Target, an aldolase/citrate lyase family protein from Gammaproteobacteria (possibly a single domain of it): MPGSDPRLLVKARTLPTDVVMIDLEDGVAPETRAATREAVARAVSEGGFGPREVVVRINALDTPYGADDLAAIAPAGPDAIVVP

Starting nanobody, numbered sequentially rather than by an antibody scheme: QVQLVESGGGSVQAGGSLRLSCAASGSTSNIVLLGWFRQAPGKEREGVAALMTSTGKQYYANSVKGRFTVSLDNAKNTVYLQMNSLKPEDTALYYCAAHVLRPISGGEYSIYSYWGQGTQVTVSA

The two are predicted to dock like this:
């Protein structure tokens, strides 16, 4: 799910699934990526996903966004981080 | 696999300085981010500072900006955290972390993290 939509972040906490993937790349407009990164980091650190695995997919490390994504998301503590 | 050994912790009065070291050994070529985390008793672990190995770009928590500096000595595979103007709220167990790319299917990668045992920093008022 794209991490830029706050309605989807709320909905993800109630989905009948074992895994929630939050995407900072696919479906996220480049100009919103910094704000999305911060919102997703906050959502992950706050929790509320219950027993679900939380996976964050960041932007590629060879883009202007990937390093910043990793630095923000790693401390937030998702169960996994995926890099395209 | 990567092994991380922290050192340099101790007790200091507020306003003082400490320098933490973290020596990395093992399969270090795939490390993409080296950083420092801390955890105070009863609190969640938080990121303090980190460095991208490919570019040298540095990252800091807002609470430590201007006071802490992260640096890397590639020849020694050692990351440092210079901590100046220390405050009692900086008291915590400080961990070194190495974040490594591991390939998964479809041309994507996952991040695997290695952690040190931690070194205690105590700042007295």
């Amino acid at each position: 799910m794209p991490g830029s939509d706050p309605r989807l972040l709320v909905k993800a906490r109630t989905l009948p699934t074992d895994v929630v993937m939050i995407d900072l790349e696919d479906g996220v407009a480049p100009e919103t990526r910094a704000a999305t990164r911060e919102a997703v980091a906050r959502a992950v650190s706050e929790g509320g996903f219950g027993p679900r695995e939380v996976v964050v997919r960041i932007n590629a490390l060879d883009t202007p966004y990937g390093a910043d994504d990793l630095a923000a998301i790693a401390p937030a503590g998702p169960d996994a981080i995926v890099v395209p | 696999q990567v092994q991380l050994v922290e050192s340099g912790g101790g007790s200091v009065q507020a306003g003082g300085s400490l320098r933490l070291s973290c020596a990395a050994s093992g399969s270090t070529s795939n490390i993409v981010l080296l950083g420092w985390f801390r955890q105070a008793p009863g609190k969640e672990r938080e990121g303090v500072a980190a460095l991208m190995t490919s570019t040298g770009k540095q990252y800091y928590a807002n609470s430590v900006k201007g006071r802490f500096t992260v640096s890397l000595d590639n020849a020694k595979n050692t990351v440092y955290l210079q901590m100046n103007s220390l405050k009692p709220e900086d008291t915590a167990l400080y961990y070194c972390a190495a974040h490594v790319l591991r390939p998964i299917s479809g041309g994507e990668y996952s991040i695997y993290s290695y952690w040190g045992q931690g070194t205690q920093v105590t700042v007295s008022a």

All structures and binding changes here were computed from predicted interfaces, and none was measured.

## Mutant 1

The binder bearing L101V was predicted to underperform the reference, at this point the starting nanobody. Leu101 in CDR3 had rested against target Leu61 and Val83. Valine, a carbon shorter, kept no stable contact, and binder Glu108 also lost touch with target Pro84. The shorter side chain probably could not reach this hydrophobic patch.

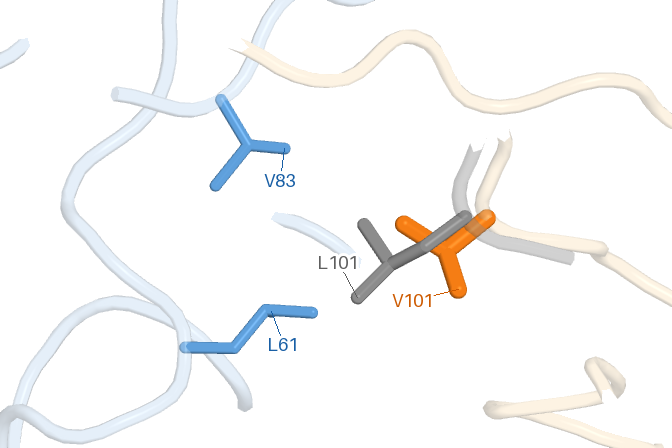
L101V beside target Leu61 and Val83, with the old side chain in gray, the new one in orange and target residues in blue. Only one of the repeated predictions is pictured each time, with dashes for its possible hydrogen bonds; the text counts only contacts that most of the models share.

## Mutant 2

Predicted binding strength for the E108W mutant was lower than for the reference. Glu108 in CDR3 had formed a salt bridge with target Arg57 while lying against Val82 and Pro84. The mutant could not be placed reliably, so its contacts were unknown. Tryptophan has no charge to pair with arginine, which plausibly contributed.

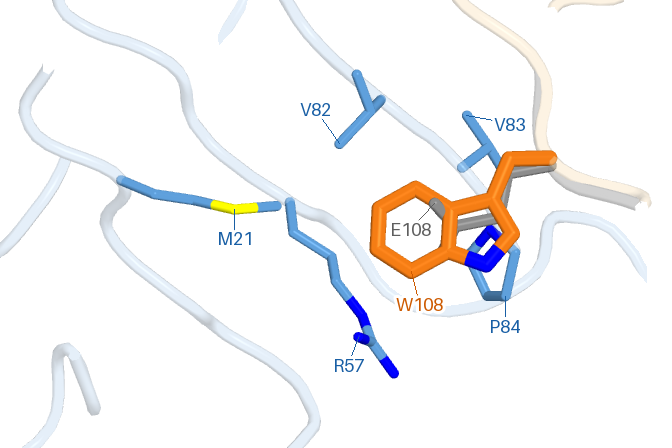
E108W with target Arg57, Val82, Val83 and Pro84.

## Mutant 3

The Y59H mutant, modelled in complex with the target, was seemingly a weaker binder than the reference. Tyr59 in CDR2 had packed against target Ala67, Asp68 and Ala71, hydrogen bonding to both the side chain and backbone of Asp68. Histidine kept all but the backbone bond, while binder Leu33 gained contact with Ala71. In this pose, the missing bond may have outweighed that gain.

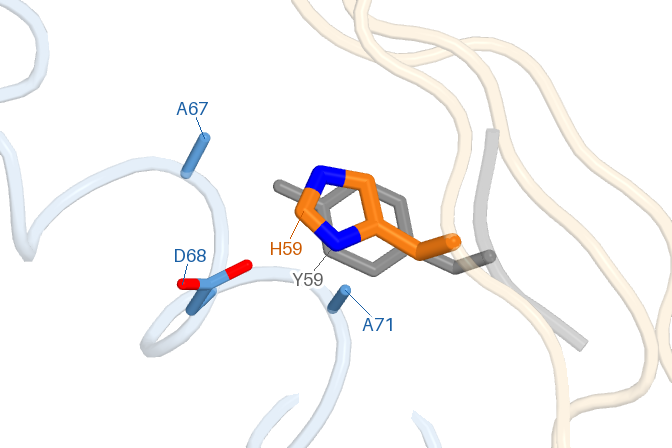
Y59H with target Ala67, Asp68 and Ala71.

## Mutant 4

The computed affinity conferred by L33R trailed that of the reference by a wide margin. Leu33 in CDR1 had leaned on Leu70, in a target helix. No dependable pose emerged with arginine, whose long, charged side chain was probably a poor partner for this nonpolar surface.

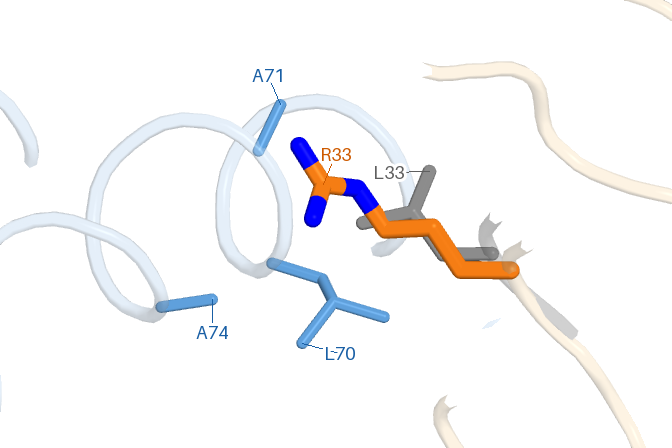
L33R with target Leu70, Ala71 and Ala74.

## Mutant 5

The binder bearing Y59F/L101M/I104L/Y109V was predicted to underperform the reference. Phenylalanine removed the hydroxyl that let Tyr59 hydrogen bond to target Asp68. In CDR3, the replacements altered Leu101 (against target Leu61 and Val83), Ile104 (grazing Val82) and Tyr109 (paired through its backbone with Val83). The pose was uncertain, and no single replacement could be blamed.

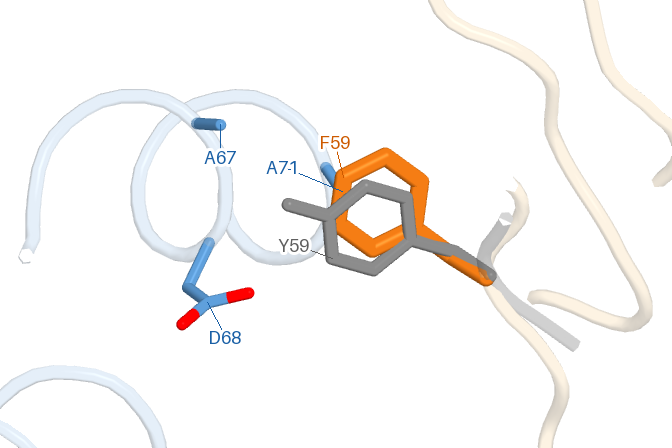
Y59F with target Ala67, Asp68 and Ala71.

## Mutant 6

Predicted binding strength for the L33V mutant was far lower than for the reference. Valine preserved the hydrophobic character of the CDR1 contact with target Leu70, yet the complex could not be modelled with confidence. Taken with the arginine result, this suggested that leucine's length and shape mattered as well as its lack of charge.

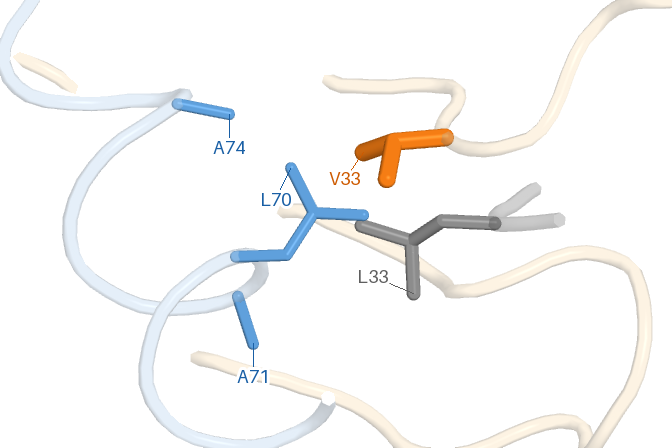
L33V with target Leu70, Ala71 and Ala74.

## Mutant 7

The M52I/H99W/L101I/S110V mutant, modelled in complex with the target, was seemingly a stronger binder and became the reference. Ile52 in CDR2 kept methionine's contact with target Ala67. In CDR3, Trp99 settled against target Ala74, which histidine had only brushed. Val110 lightly touched target Ala80 as well as the Ile81 that serine had grazed, whereas Ile101 gave up Val83 and only skimmed Leu61.

Elsewhere, binder Val32 reached target Leu70, Tyr59 traded its packing on Ala67 for a hydrogen bond to that residue's backbone, and Glu108 left Pro84. Better nonpolar coverage of the target helix may have helped, although the replacements were not tested separately.

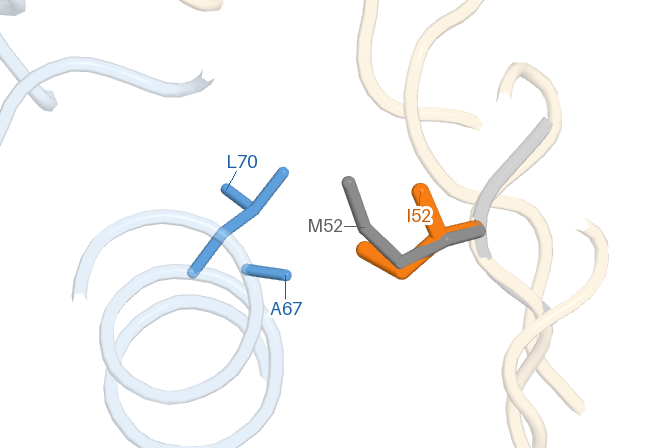
M52I with target Ala67 and Leu70, the old binder laid onto the new pose.

## Mutant 8

The computed affinity conferred by Y109D/V110I/I111W exceeded that of the reference, and all three CDR3 replacements were carried forward. Asp109 retained tyrosine's backbone hydrogen bond with target Val83. Ile110 packed on target Ala80 and Val82, where valine had made only glancing contact with the strand. Trp111 kept isoleucine's backbone bond to Ile81 and its packing on Ile81 and Val83, and extended to Leu61 and Leu70.

The pose shifted. Binder Val32 and Leu33 drew away from target Leu70, and Ile52 from Ala67. In the framework, Phe37 met target Gly77, Glu44 met Glu46, and Gly47 formed a backbone bond with Pro75. The larger CDR3 side chains probably covered the hydrophobic surface on and beside the target strand more fully.

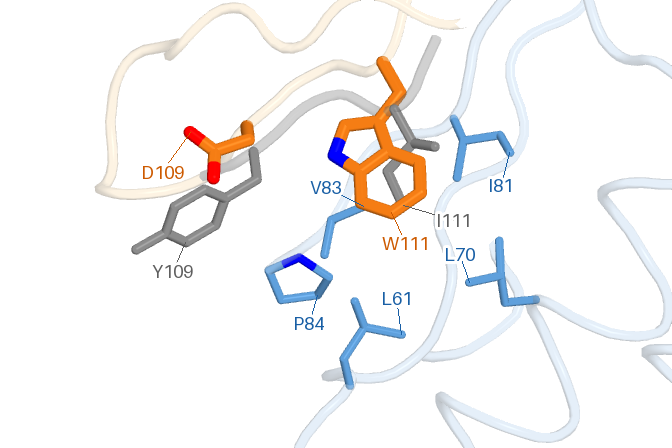
I111W and Y109D with target Leu61, Leu70, Ile81, Val83 and Pro84.

## Mutant 9

The binder bearing W111L was predicted to underperform the reference severely. Leucine retained the backbone bond to target Ile81 and the packing on Leu70, Ile81 and Val83, but lost Leu61. The new framework contacts vanished, while binder Leu33 returned to target Leu70, and Lys57 and Tyr59 bonded with Asp68. This single replacement isolated the value of Trp111, whose broad indole ring apparently spanned a patch too wide for leucine.

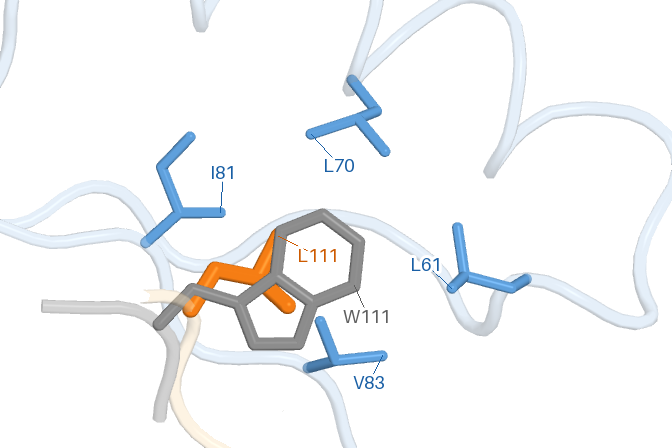
W111L with target Leu61, Leu70, Ile81 and Val83.

## Mutant 10

Predicted binding strength for the I52V/Y59L/E108I/I110R mutant was much lower than for the reference. In CDR2, Ile52 had been grazing target Leu70 and Tyr59 resting on Ala71. In CDR3, Ile108 removed the charge that paired with target Arg57, and Arg110 introduced one where isoleucine had covered Ala80 and Val82. Either CDR3 change could have been costly, but no reliable pose was available to tell.

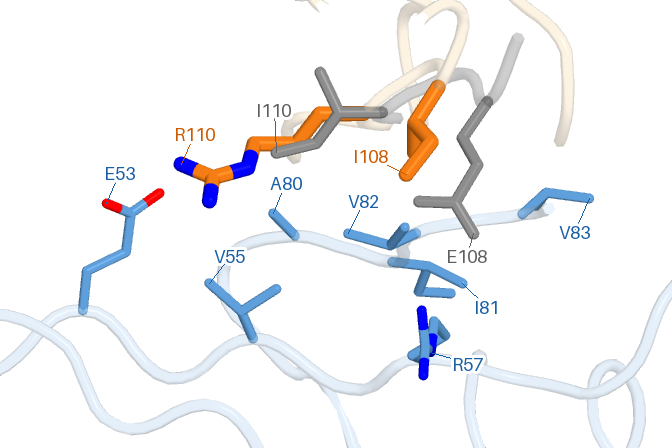
I110R and E108I with target Glu53, Val55, Arg57 and Ala80 through Val83.

## Mutant 11

The T28V/W111I/Y112L/S113E mutant, modelled in complex with the target, was seemingly a weaker binder than the reference. Position 28 in CDR1 made no lasting contact in either form. Ile111 held target Leu70, Ile81 and Val83 but missed Leu61. Leu112 lost tyrosine's hydrogen bond to target Glu53 and its packing on Glu53 and Ala80, and Glu113 lost serine's packing and hydrogen bonds at Asp79.

The binder moved, exchanging the framework contacts gained in mutant 8 for CDR1 contacts with target Leu61 and Leu70. A looser hold by CDR3 was a likely cause, perhaps worsened by repulsion between Glu113 and target Asp79.

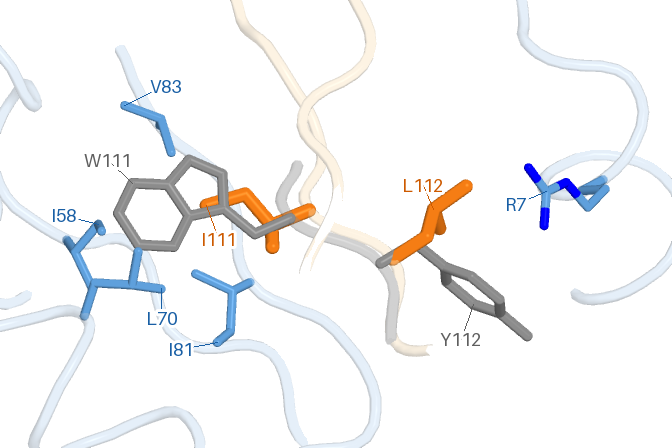
W111I and Y112L with target Leu70, Ile81 and Val83, the old binder laid onto the new pose.

## Mutant 12

The computed affinity conferred by Y59Q exceeded that of the reference, so this mutant took its place. Tyr59 in CDR2 had by now retained only its packing on target Ala71, and glutamine made no persistent contact. Binder Arg45 gained a hydrogen bond to the backbone of target Pro75, Ser113 gained one to the backbone of Pro78, and Trp99 packed on Ala74. The contacts of binder Phe37 with Gly77, Glu44 with Glu46 and Gly47 with Pro75 disappeared.

Glutamine's own contacts did not explain the gain. Removing a ring that had lost its hydrogen bonds may have let the rest of the binder settle better.

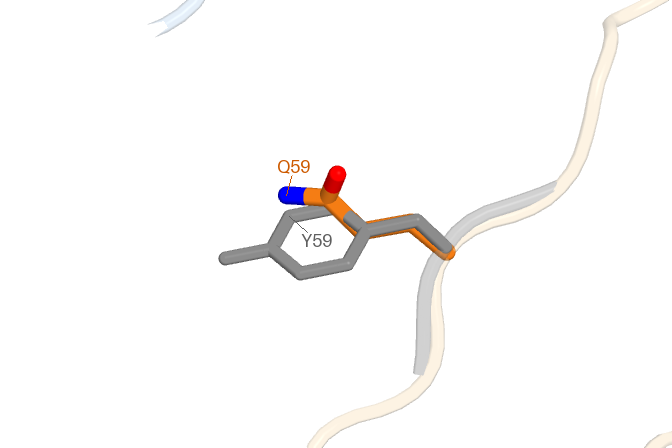
Y59Q, with the old binder laid onto the new pose and no target residue near enough to be drawn.

## Mutant 13

The binder bearing I104V/G107S/D109E/Y112S was predicted to underperform the reference by a large margin. Within CDR3, Val104 lost isoleucine's contact with target Val82, and Ser107 lost glycine's faint touch on Pro84. Glu109 preserved the backbone bond to Val83, but Ser112 only brushed Asp79 and Ala80, where tyrosine had packed on Ala80. Binder Ile110 also lost Ala80 and Val82, and Trp111 lost Leu61. Backbone pairing was apparently insufficient without the surrounding side-chain packing.

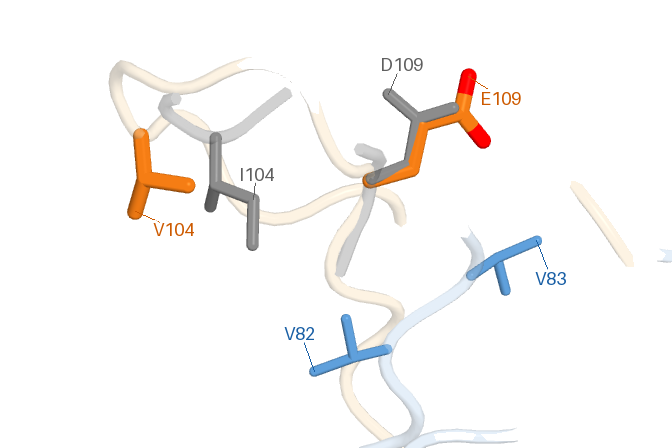
D109E and I104V with target Val82 and Val83.

## Mutant 14

Predicted binding strength for the I110V/Y112F/S113T mutant was far lower than for the reference. Ile110 had covered target Ala80 and Val82, Tyr112 had lain on Ala80, and Ser113 had hydrogen bonded to the backbone of Pro78 and Asp79. Each replacement was conservative, removing a methyl, removing a hydroxyl or adding a methyl, yet together they left no trustworthy pose. This stretch of CDR3 seemed to need a close fit.

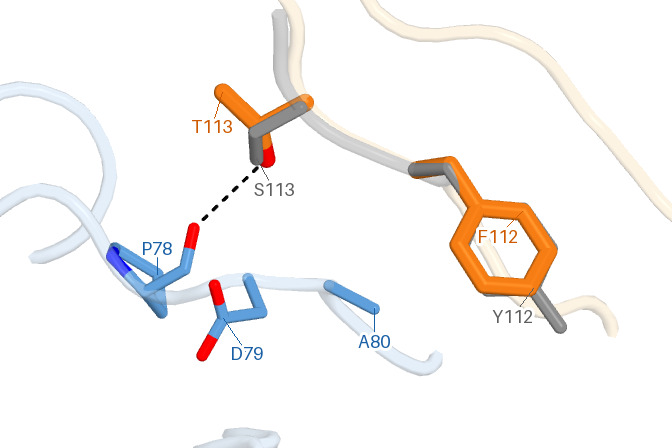
S113T and Y112F with target Pro78, Asp79 and Ala80.

## Mutant 15

The D109Y/I110V/W111I/S113D mutant, modelled in complex with the target, was seemingly a much weaker binder than the reference. Three replacements undid mutant 8. Tyr109 and Ile111 kept their backbone bonds to target Val83 and Ile81, but Val110 only skimmed the strand, and Ile111 packed on Ile81 and Val83 without reaching Leu61 or Leu70. Asp113 lost serine's bonds to Pro78 and Asp79, possibly through charge repulsion.

The pose shifted, returning CDR1 to target Leu70 and binder Ile52 to Ala67. Binder Phe37, Arg45 and Ile104 lost Ala74, Pro75 and Val82, respectively. Renewed CDR1 and CDR2 contacts again did not seem to compensate for reduced CDR3 packing.

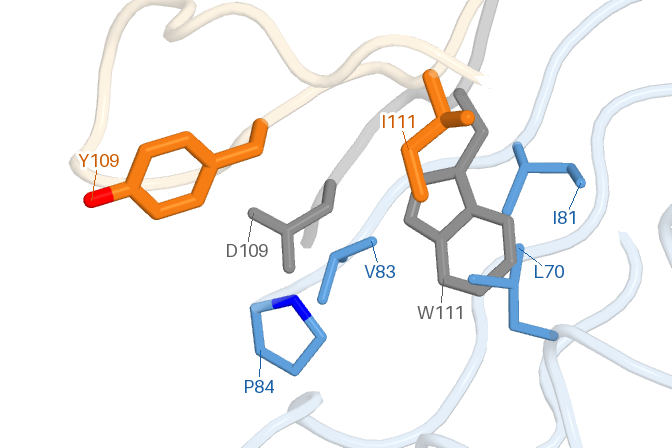
W111I and D109Y with target Leu70, Ile81, Val83 and Pro84, the old binder laid onto the new pose.

## Mutant 16

The computed affinity conferred by G107R/I110Y/Y112N/S113G fell far short of that of the reference. Arg107, like glycine, made only slight contact near target Pro84. Tyr110 kept target Ala80 and Val82 and added Val55, but Asn112 merely grazed Glu53, Asp79 and Ala80. Gly113 retained the backbone pairing with Asp79 and, lacking a hydroxyl, lost the bond to Pro78. Binder Trp99 gained target Ile81 while Ile104 lost Val82. The losses may have outweighed the added packing, though the individual effects were unresolved.

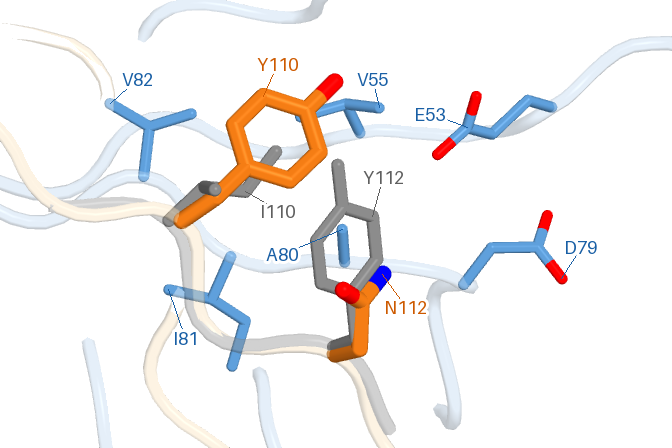
I110Y and Y112N with target Glu53, Val55 and Asp79 through Val82.

## Mutant 17

The binder bearing L33V, now in the background of mutant 12, was predicted to underperform the reference greatly. Leu33 in CDR1 had only brushed target Leu70. Valine made no regular contact, and binder Phe37 lost target Ala74. Such small changes did not readily explain so large a drop. Leucine may have supported neighbouring binder residues, which would also fit the earlier results at this position.

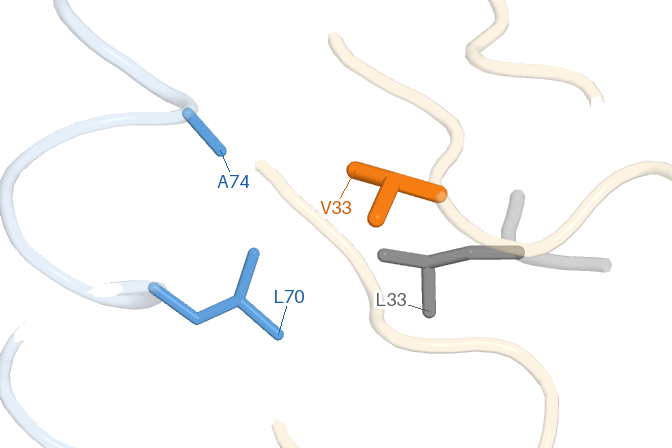
L33V with target Leu70 and Ala74.

## Mutant 18

Predicted binding strength for the W99S/D109W/Y112V/S113R mutant was much lower than for the reference. The replacements removed the rings that lay on target Ala74 (Trp99) and Ala80 (Tyr112). They also added bulk where Asp109 paired with target Val83 and where Ser113 bonded to Pro78 and Asp79. With no credible pose, lost packing and crowding could not be told apart as causes.

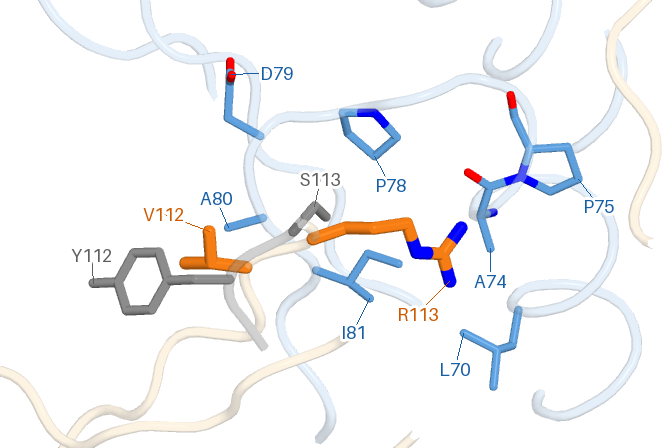
S113R and Y112V with target Ala74, Pro75 and Pro78 through Ile81, the mutant laid onto the reference pose.

## Mutant 19

The S113N mutant, modelled in complex with the target, was seemingly a far weaker binder than the reference. Asparagine kept the backbone pairing with target Asp79 and packed against that residue, but lost serine's hydrogen bond to the Pro78 backbone. Binder Arg45 lost its bond to target Pro75 and Ile104 left Val82, while Trp99 gained Ile81. Serine's short reach and hydroxyl probably suited this target loop in a way the longer amide did not.

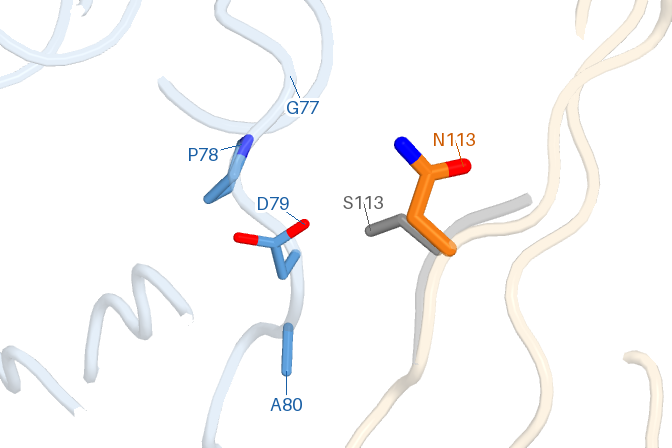
S113N with target Gly77, Pro78, Asp79 and Ala80.

## What the predictions favored

The best design was mutant 12, carrying M52I/Y59Q/H99W/L101I/Y109D/S110I/I111W relative to the start. Its interface was modelled with confidence, and its predicted binding was far stronger than that of the starting nanobody.

Final sequence: QVQLVESGGGSVQAGGSLRLSCAASGSTSNIVLLGWFRQAPGKEREGVAALITSTGKQQYANSVKGRFTVSLDNAKNTVYLQMNSLKPEDTALYYCAAWVIRPISGGEDIWYSYWGQGTQVTVSA

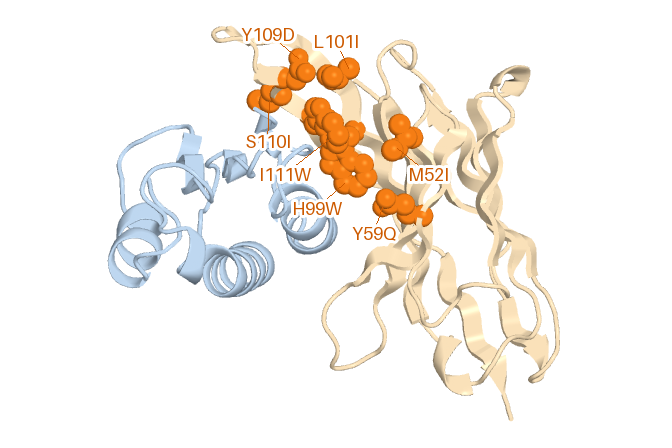
The whole final complex, with the target in pale blue, the binder in pale orange and side chains that differ from the start as orange spheres.

The predictions favored a CDR3 running along the target strand, with binder positions 109, 111 and 113 pairing through their backbones with target Val83, Ile81 and Asp79. The clearest side-chain preferences were a broad tryptophan at 111, spanning target Leu61, Leu70 and Val83, and a small serine at 113, bonding to the Pro78 backbone. Glutamate was favored at 108, opposite target Arg57. Position 109 made its contact through the backbone, and no side-chain preference was isolated there.

Around this core, the best design used nonpolar or aromatic side chains: Ile104 and Ile110 on target Val82, Ile110 and Tyr112 on Ala80, and Trp99 on Ala74. The evidence for these came from combined replacements. Framework Phe37 and Arg45 held the target helix at Ala74 and Pro75. Leucine was preferred at binder position 33 despite little direct contact, and glutamine surpassed tyrosine at 59 once the pose had shifted.

The predictions argued against shrinking Trp111 or Leu33, placing arginine at 33, removing the charge at 108, or replacing Ser113, and they gave no support to giving up CDR3 packing for more CDR1 and CDR2 contact.